# Changing a minibinder against a DUF924 protein

The target was a DUF924 domain-containing protein from Pseudomonadota.

Target sequence: MKIAPRDIIDYWYSDRIRACWFSSTPELDREIYNQFAQIWRDASEGRLDGWCDTPEGCLALVILLDQFPRNMFRGKAKSFSTGTQAIAIVRLAIKRGFDKKIDAEQLSFLYLPFMHSENEADKLWVINIDHTTYKEGNY

Starting binder sequence: DEKKEELKIYRRFLNRFLRALEKEGIDSSEFKELIEKGFDELEDKDLDPNDFIDNMDKELMKLLRKLIKELRK

Predicted complex (target, then binder):
């Protein structure tokens, strides 16, 4: 395991990959699988939790857990399987103020997992409060 | 049929996101319009689910960046 947070970020934000964020190909999906499937598995099993100690590490983990499965497991529910885990990292980053240390372009990918998870504990703008017994006119 | 399940999960996520924005008092109207229009087009044109999800995330990202700029003022 020699991949570091900077490697994930440099790859994802490279001009070539950026051009494909929302229009991937089978070839790119296969490339991401071949290069990153093992480190994604490591992340999904908690072995990279030490990356959460820095803003850069949090961003890299979020991309790895929220975005790379979309390429690696395209067309399958598994493409969303680590979204809850990504949101936990986002919450940790927010609690530690790391989101304030990330520039606006990178911040959108830090927050994107809120659109991709059924995590009902999120309190900001992806928390689904309908399941928590919303009370209208509670006076 | 895994693609239909993927779409169900995705739609559920977006609906929860809209409710979260409304709960926080954040204007959700642009997001809501985009999401509703997108799913209407999906049904009308029988679009490929993966292409639809990618395109929807592309448009939602534009709105998310706009929202982030507003929140940082």
């Amino acid at each position: 395991m020699k991949i570091a947070p900077r490697d994930i970020i440099d790859y994802w934000y490279s001009d070539r990959i950026r051009a494909c964020w929302f229009s991937s190909t089978p070839e790119l999906d296969r490339e991401i699988y071949n290069q990153f499937a093992q480190i994604w598995r490591d992340a999904s099993e908690g072995r990279l939790d030490g990356w959460c100690d820095t803003p850069e590490g949090c961003l890299a983990l979020v991309i790895l857990l929220d975005q790379f499965p979309r390429n690696m497991f395209r067309g399958k529910a598994k493409s969303f399987s680590t979204g809850t885990q990504a949101i936990a990292i986002v919450r940790l980053a927010i609690k530690r103020g790391f989101d304030k240390k990330i520039d606006a372009e990178q911040l959108s990918f830090l927050y994107l997992p809120f659109m991709h998870s059924e995590n009902e504990a999120d309190k900001l703008w992806v928390i689904n409060i309908d399941h928590t017994t919303y009370k209208e006119g509670n006076y | 049929d895994e693609k239909k399940e993927e779409l169900k999960i995705y739609r559920r996520f977006l609906n929860r996101f809209l409710r979260a924005l409304e709960k926080e008092g954040i204007d959700s109207s642009e997001f809501k319009e985009l999401i509703e229009k997108g799913f209407d087009e999906l049904e009308d044109k029988d679009l490929d689910p993966n292409d639809f999800i990618d395109n929807m995330d592309k448009e939602l990202m534009k709105l998310l960046r706009k929202l982030i700029k507003e929140l940082r003022k």

All structures and binding effects here were computed rather than measured.

## Helices 1 and 3 along the target's loops

Binding to the target under E6K was predicted to be impaired. In the starting binder, which served as the first template, E6 on helix 1 lay against target G75, K76 and F80 and hydrogen-bonded to target S79. The lysine variant could not be placed reliably. A positive charge probably sat poorly beside target R74 and K76, and the change was dropped.

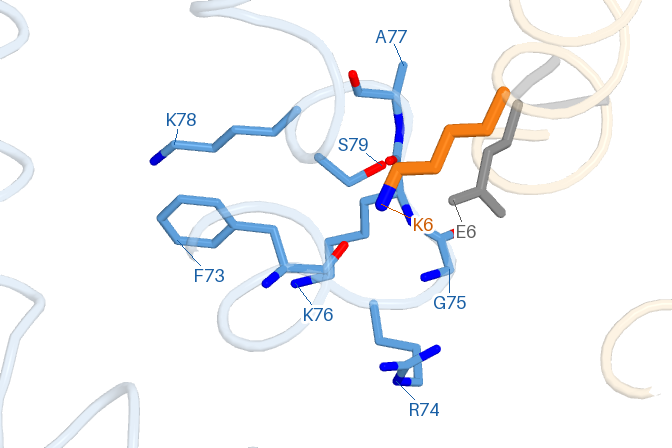
E6K laid onto the earlier pose near target R74, K76 and S79, with the old side chain gray, the new one orange and target residues blue. Dashes in these pictures mark polar contacts in a single prediction; some don't hold up in repeat predictions, and the text doesn't count them.

For predicted binding, the combination of F17M, A20D, D54Y and M61I was very harmful. On the template's helix 1, F17 touched target M115 and A20 grazed target L124 and I127. On helix 3, D54 formed salt bridges with target R70 and R74, while M61 nestled among target F22, S108, F109 and L112. No dependable pose emerged. Lost charge pairing and disturbed hydrophobic packing were both plausible causes, but no single change could be blamed. The template stayed.

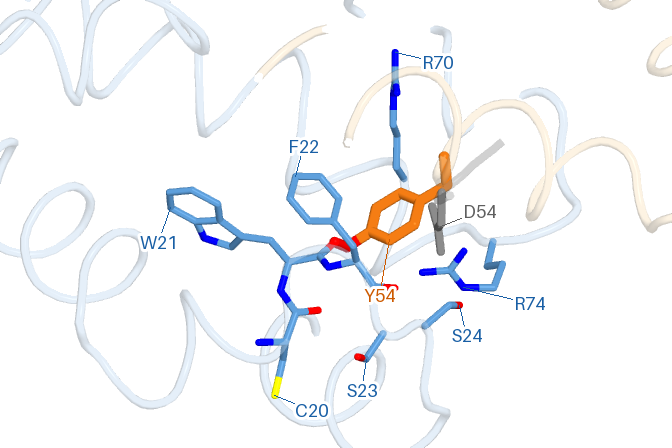
D54Y near target F22, R70 and R74.

The R16A variant's engagement with the target likely intensified, according to the prediction. Binder R16, on helix 1, had hydrogen-bonded to the backbone of target E118 and paired with target E120. Alanine still touched E118, while binder R19 took over the salt bridge to E120 and binder K3 gained a backbone hydrogen bond with target G75. The long arginine may have been dispensable with a neighbor able to supply the charge, and alanine suits a helix. This design became the template.

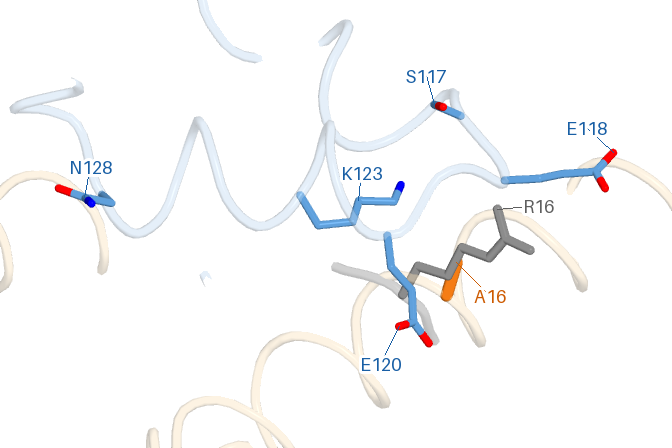
R16A near target E118, E120 and K123.

Against the target, the form with D54L, L64F, R65Q and I68Q was predicted to perform far worse than the template and was discarded. All these changes fell on helix 3. Binder D54 had paired with target R70 and R74, and binder R65 had hydrogen-bonded to target S108. Binder L64 and I68 had shared target Y111 and covered nearby hydrophobic residues. Leucine could not replace the polar contacts at position 54, but without a credible pose that remained just one possible cause.

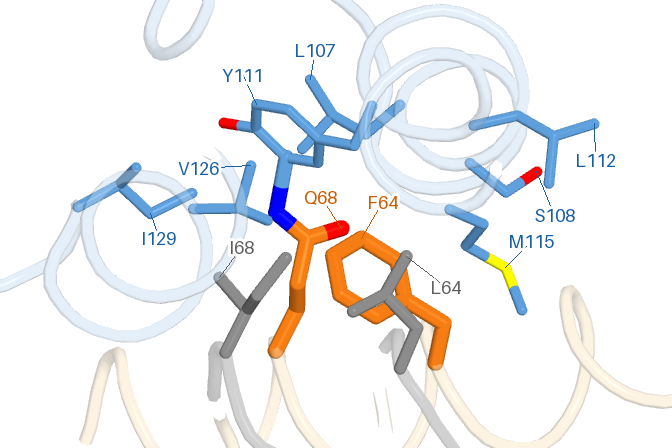
I68Q and L64F near target S108, Y111, M115 and V126.

Modelled binding under F13Q was impaired, so the template kept its phenylalanine. That ring, midway along helix 1, rested on target F80, H116, S117 and E118. Glutamine reached the same residues and added a hydrogen bond to the backbone of target H116. In this setting, the bond apparently did not repay the loss of aromatic surface and the cost of taking an amide out of water.

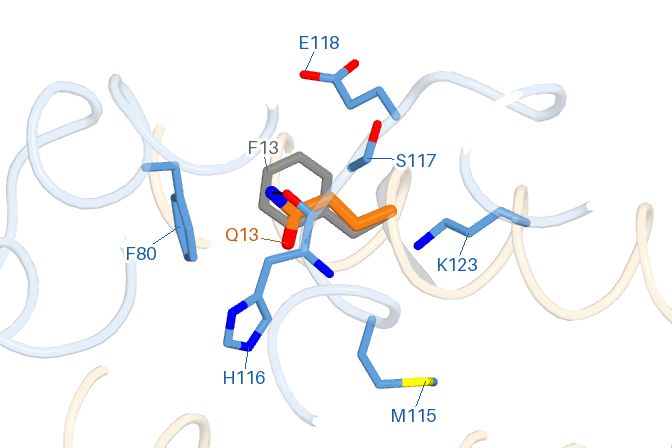
F13Q near target F80, H116, S117 and E118.

For computed binding, D54K was very harmful and was rejected. The binder's aspartate had touched target F22 and paired with target R70 and R74, whereas the lysine variant found no convincing placement. Because this change came alone, it suggested fairly directly that a positive side chain was unwelcome beside those arginines.

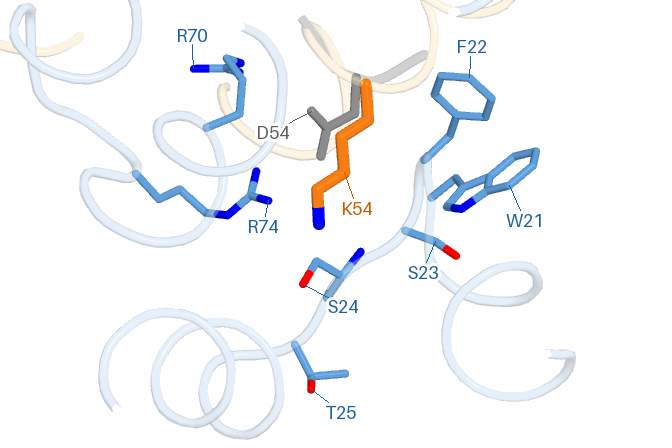
D54K laid onto the earlier pose near target F22, R70 and R74.

The E6A variant's engagement with the target was predicted to strengthen. In the template, binder E6 had a salt bridge to target R70 and hydrogen bonds to target G75 and S79. Alanine only brushed this region, but binder I9, A16 and F17 gained contacts with target F80, K123 and I127, respectively. Some helix 3 contacts were lost, including the bridge from binder D54 to target R70. Taken with E6K, this suggested that a small neutral residue let helix 1 settle better than a long charged one. E6A joined R16A in the template.

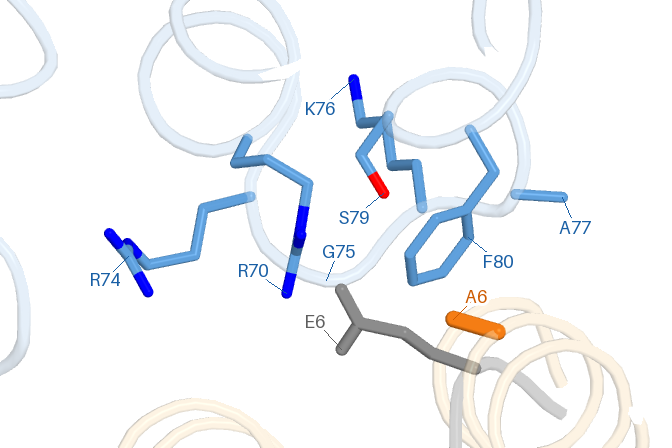
E6A near target G75, K76, S79 and F80.

Against the target, the form combining F13Q, D54Q, L64F and R72K performed better than the template in the prediction, and the pose shifted. Binder Q13 hydrogen-bonded to the backbone of target H116. Binder Q54 gave up the salt bridge to target R74 but still touched it, and bonded to the backbone of target S23 and S24. Binder F64 lay on target Y111, L112 and M115, while binder K72 lost the arginine's bonds to the backbone of target D99 and I102.

All four changes were carried forward, and none could be credited alone. F13Q had hurt by itself, so either its companions outweighed its cost or the shifted pose suited it better.

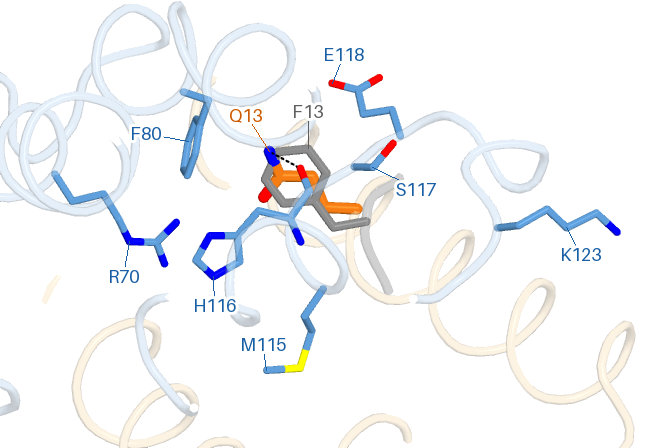
F13Q near target F80, M115, H116 and S117.

## The binder's C-terminus and the polar rim

Binding under K73Q was predicted to be preserved. The binder's terminal lysine only skimmed target E136, and glutamine made no lasting contact. There was seemingly little to lose at this exposed end, and the template kept K73.

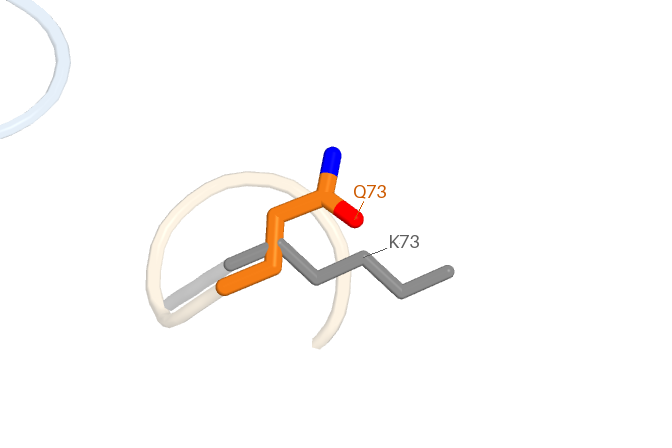
K73Q, with no target residue close enough to be drawn.

For modelled binding, the set of R12K, K23R, D27S and N50G was very harmful and was not kept. On helix 1, binder K12 still touched target E118 but lacked the arginine's salt bridge. On helix 3, G50 retained little of the asparagine's contact with target R74. Binder positions 23 and 27 had no stable target contact before or after. The hydrogen bonds from binder K3 to target G75 and from binder Q54 to target S23 also vanished, although binder D51 gained a bridge to target R74. The lost bonds and glycine's tendency to loosen helices could each have contributed.

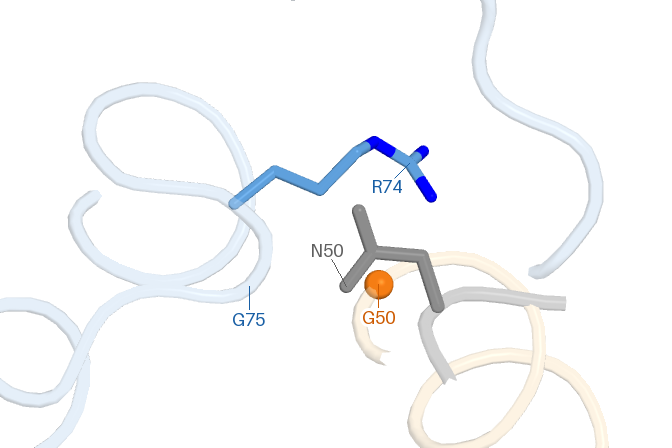
N50G near target R74 and G75.

## The middle and end of helix 1 and the neighboring part of helix 3

The E24D variant's predicted engagement remained steady. Near the end of helix 1, binder E24 had leaned on target I127, and the shorter aspartate met target W125 instead. Keeping the charge while trading one peripheral contact for another appeared to be an even exchange, so E24 stayed.

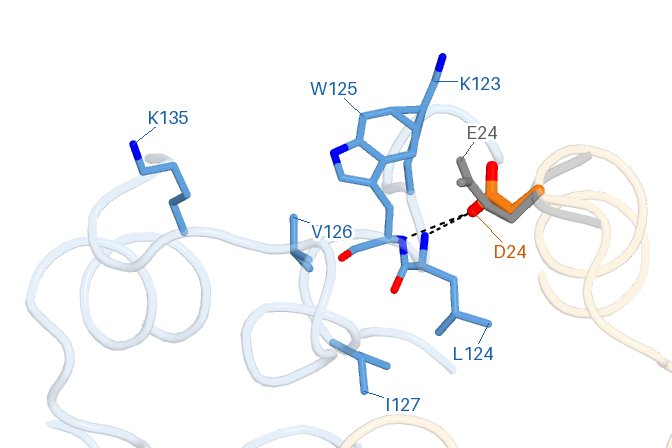
E24D near target L124, W125 and I127.

Against the target, the A20S form was computed to perform on a par with the template. Binder A20, on helix 1, scarcely reached target E120. Serine made fuller contact with it, and binder L67 picked up target L124. These additions brought no clear benefit, and the change was not adopted.

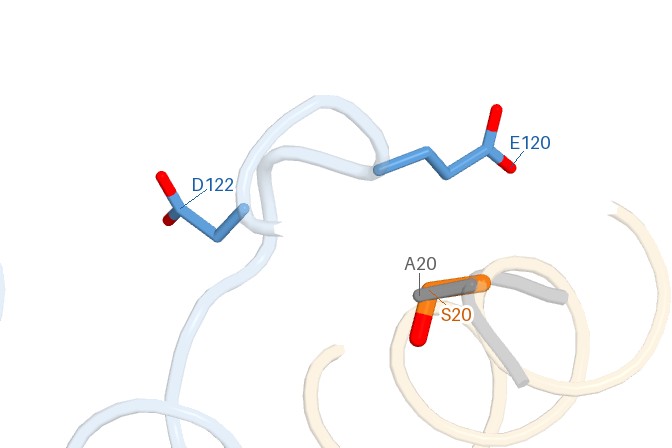
A20S near target E120 and D122.

Predicted binding under E24I was severely impaired. Isoleucine kept the contact with target I127 and added target L124, which looked like a reasonable hydrophobic match. Farther back along helix 1, however, binder Y10, Q13 and R19 lost packing against target F80, S117 and E120, respectively. The local contacts did not explain the drop. Since aspartate had been tolerated, an acidic residue here may have helped keep the helix seated. The template was unchanged.

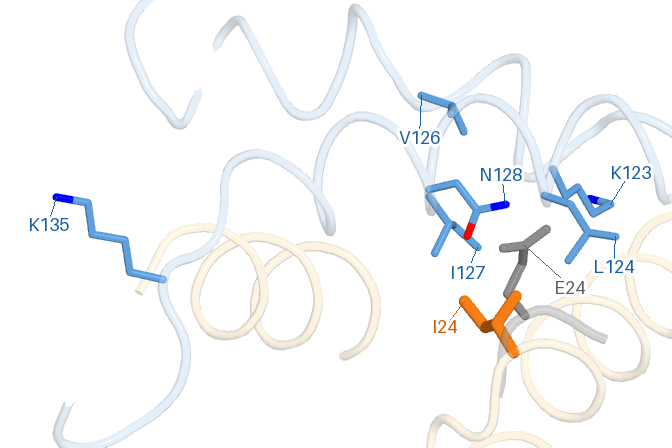
E24I near target L124, I127 and K135.

For expected binding, making Q13M, L21S, E24R and G25M together was very harmful. Binder Q13 had bonded to the backbone of target H116, binder L21 and E24 had touched target L124 and I127, and binder G25 sat in a loop without a steady partner. The variant had no trustworthy pose and was dropped. It had lost an amide, a hydrophobic side chain, a negative charge and a flexible glycine at once, so the cause could not be isolated.

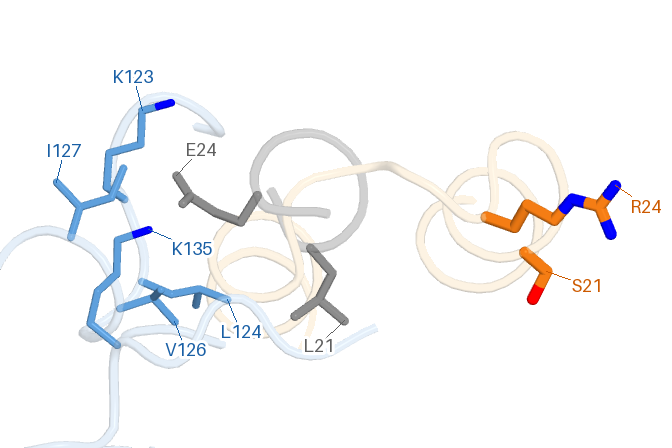
E24R and L21S laid onto the earlier pose near target K123, L124, I127 and K135.

The R19K variant's engagement likely held steady, by the computation. Lysine on helix 1 still touched target E120 but lost the arginine's salt bridge, while binder L14 gained contact with target M115. That bridge seemed to be worth little, as is common for charge pairs exposed to water. The template retained R19.

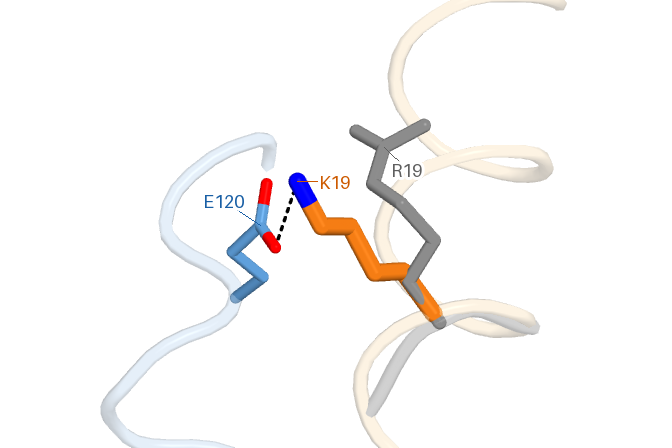
R19K beside target E120.

Against the target, the Q13L form was predicted to fare far worse than the template and was set aside. Leucine contacted target F80, H116, S117 and E118, but its side chain could not hydrogen-bond to the H116 backbone. Binder Q54 also lost its bond to target S23. Phenylalanine had earlier outperformed glutamine without the H116 bond, so polarity was not a strict requirement. Leucine perhaps failed because it offered neither a broad ring nor an amide.

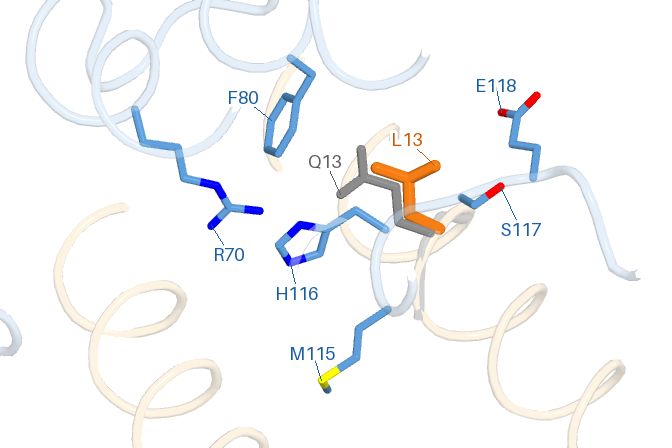
Q13L near target F80, H116, S117 and E118.

Computed binding under L67K was impaired. Neither side chain at this helix 3 position held a contact with the target, though binder Q54 lost its packing against target S23. The contacts explained little. Leucine may have supported the binder's own fold, and it stayed in the template.

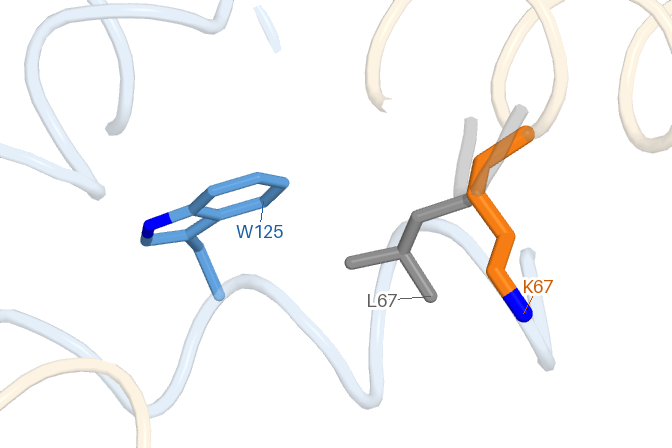
L67K near target W125.

For predicted binding, K23Q was inconsequential. Binder K23, late in helix 1, had no regular partner, whereas glutamine hydrogen-bonded to target E120 and K123. Elsewhere, binder L14 gained target M115 and binder A6 lost target G75. The new bonds at the rim probably did little more than replace bonds to water, and the change was not carried forward.

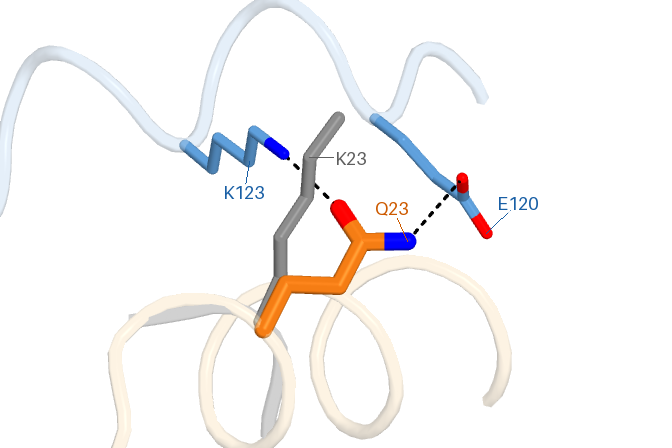
Binder K23Q near target E120 and K123.

## The whole interface

The best design carried E6A, F13Q, R16A, D54Q, L64F and R72K. It was predicted to bind far better than the starting binder, with a confidently modelled interface.

Final binder sequence: DEKKEALKIYRRQLNAFLRALEKEGIDSSEFKELIEKGFDELEDKDLDPNDFIQNMDKELMKLFRKLIKELKK

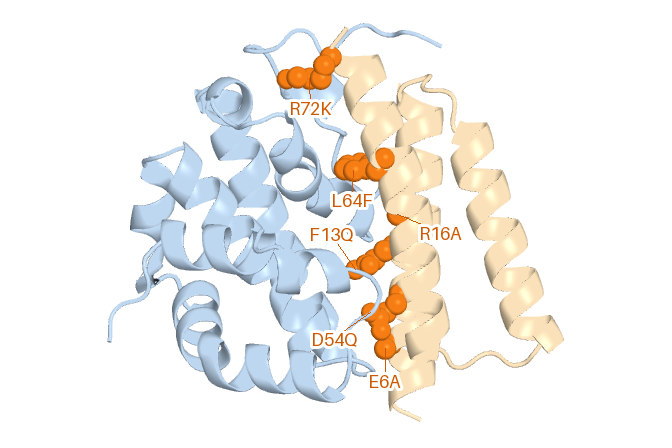
The final complex, with the target pale blue, the binder pale orange and side chains that differ from the start as orange spheres.

The predictions favored a binder that laid helices 1 and 3 over the target's hydrophobic surface. Binder F17, L60, M61, F64 and I68 together covered target F22, F109, Y111, L112 and M115. Binder I9 and Y10 met target F80, and binder L21 met target L124. Sizeable nonpolar or aromatic side chains appeared to suit these positions, although none was tested alone. Around them, binder D57 and R12 paired with target R70 and E118, and binder R65 hydrogen-bonded to target S108.

The clearest gains came from small side chains, with alanine favored at binder positions 6 and 16. Position 13 suited phenylalanine or, alongside the accompanying helix 3 changes, a glutamine reaching the target backbone. Position 54 suited a polar residue, either aspartate facing the target's arginines or glutamine bonding to the loop at target S23 and S24. Position 24 did best with an acidic side chain.

The predictions disfavored lysine at binder positions 6 and 54, near the target's basic patch, and also at position 67, which had no steady target contact. They strongly disfavored leucine at 13 and isoleucine at 24, even though both added local contacts. Extra polar contacts at the rim, as at binder positions 20 and 23, brought no predicted gain in binding.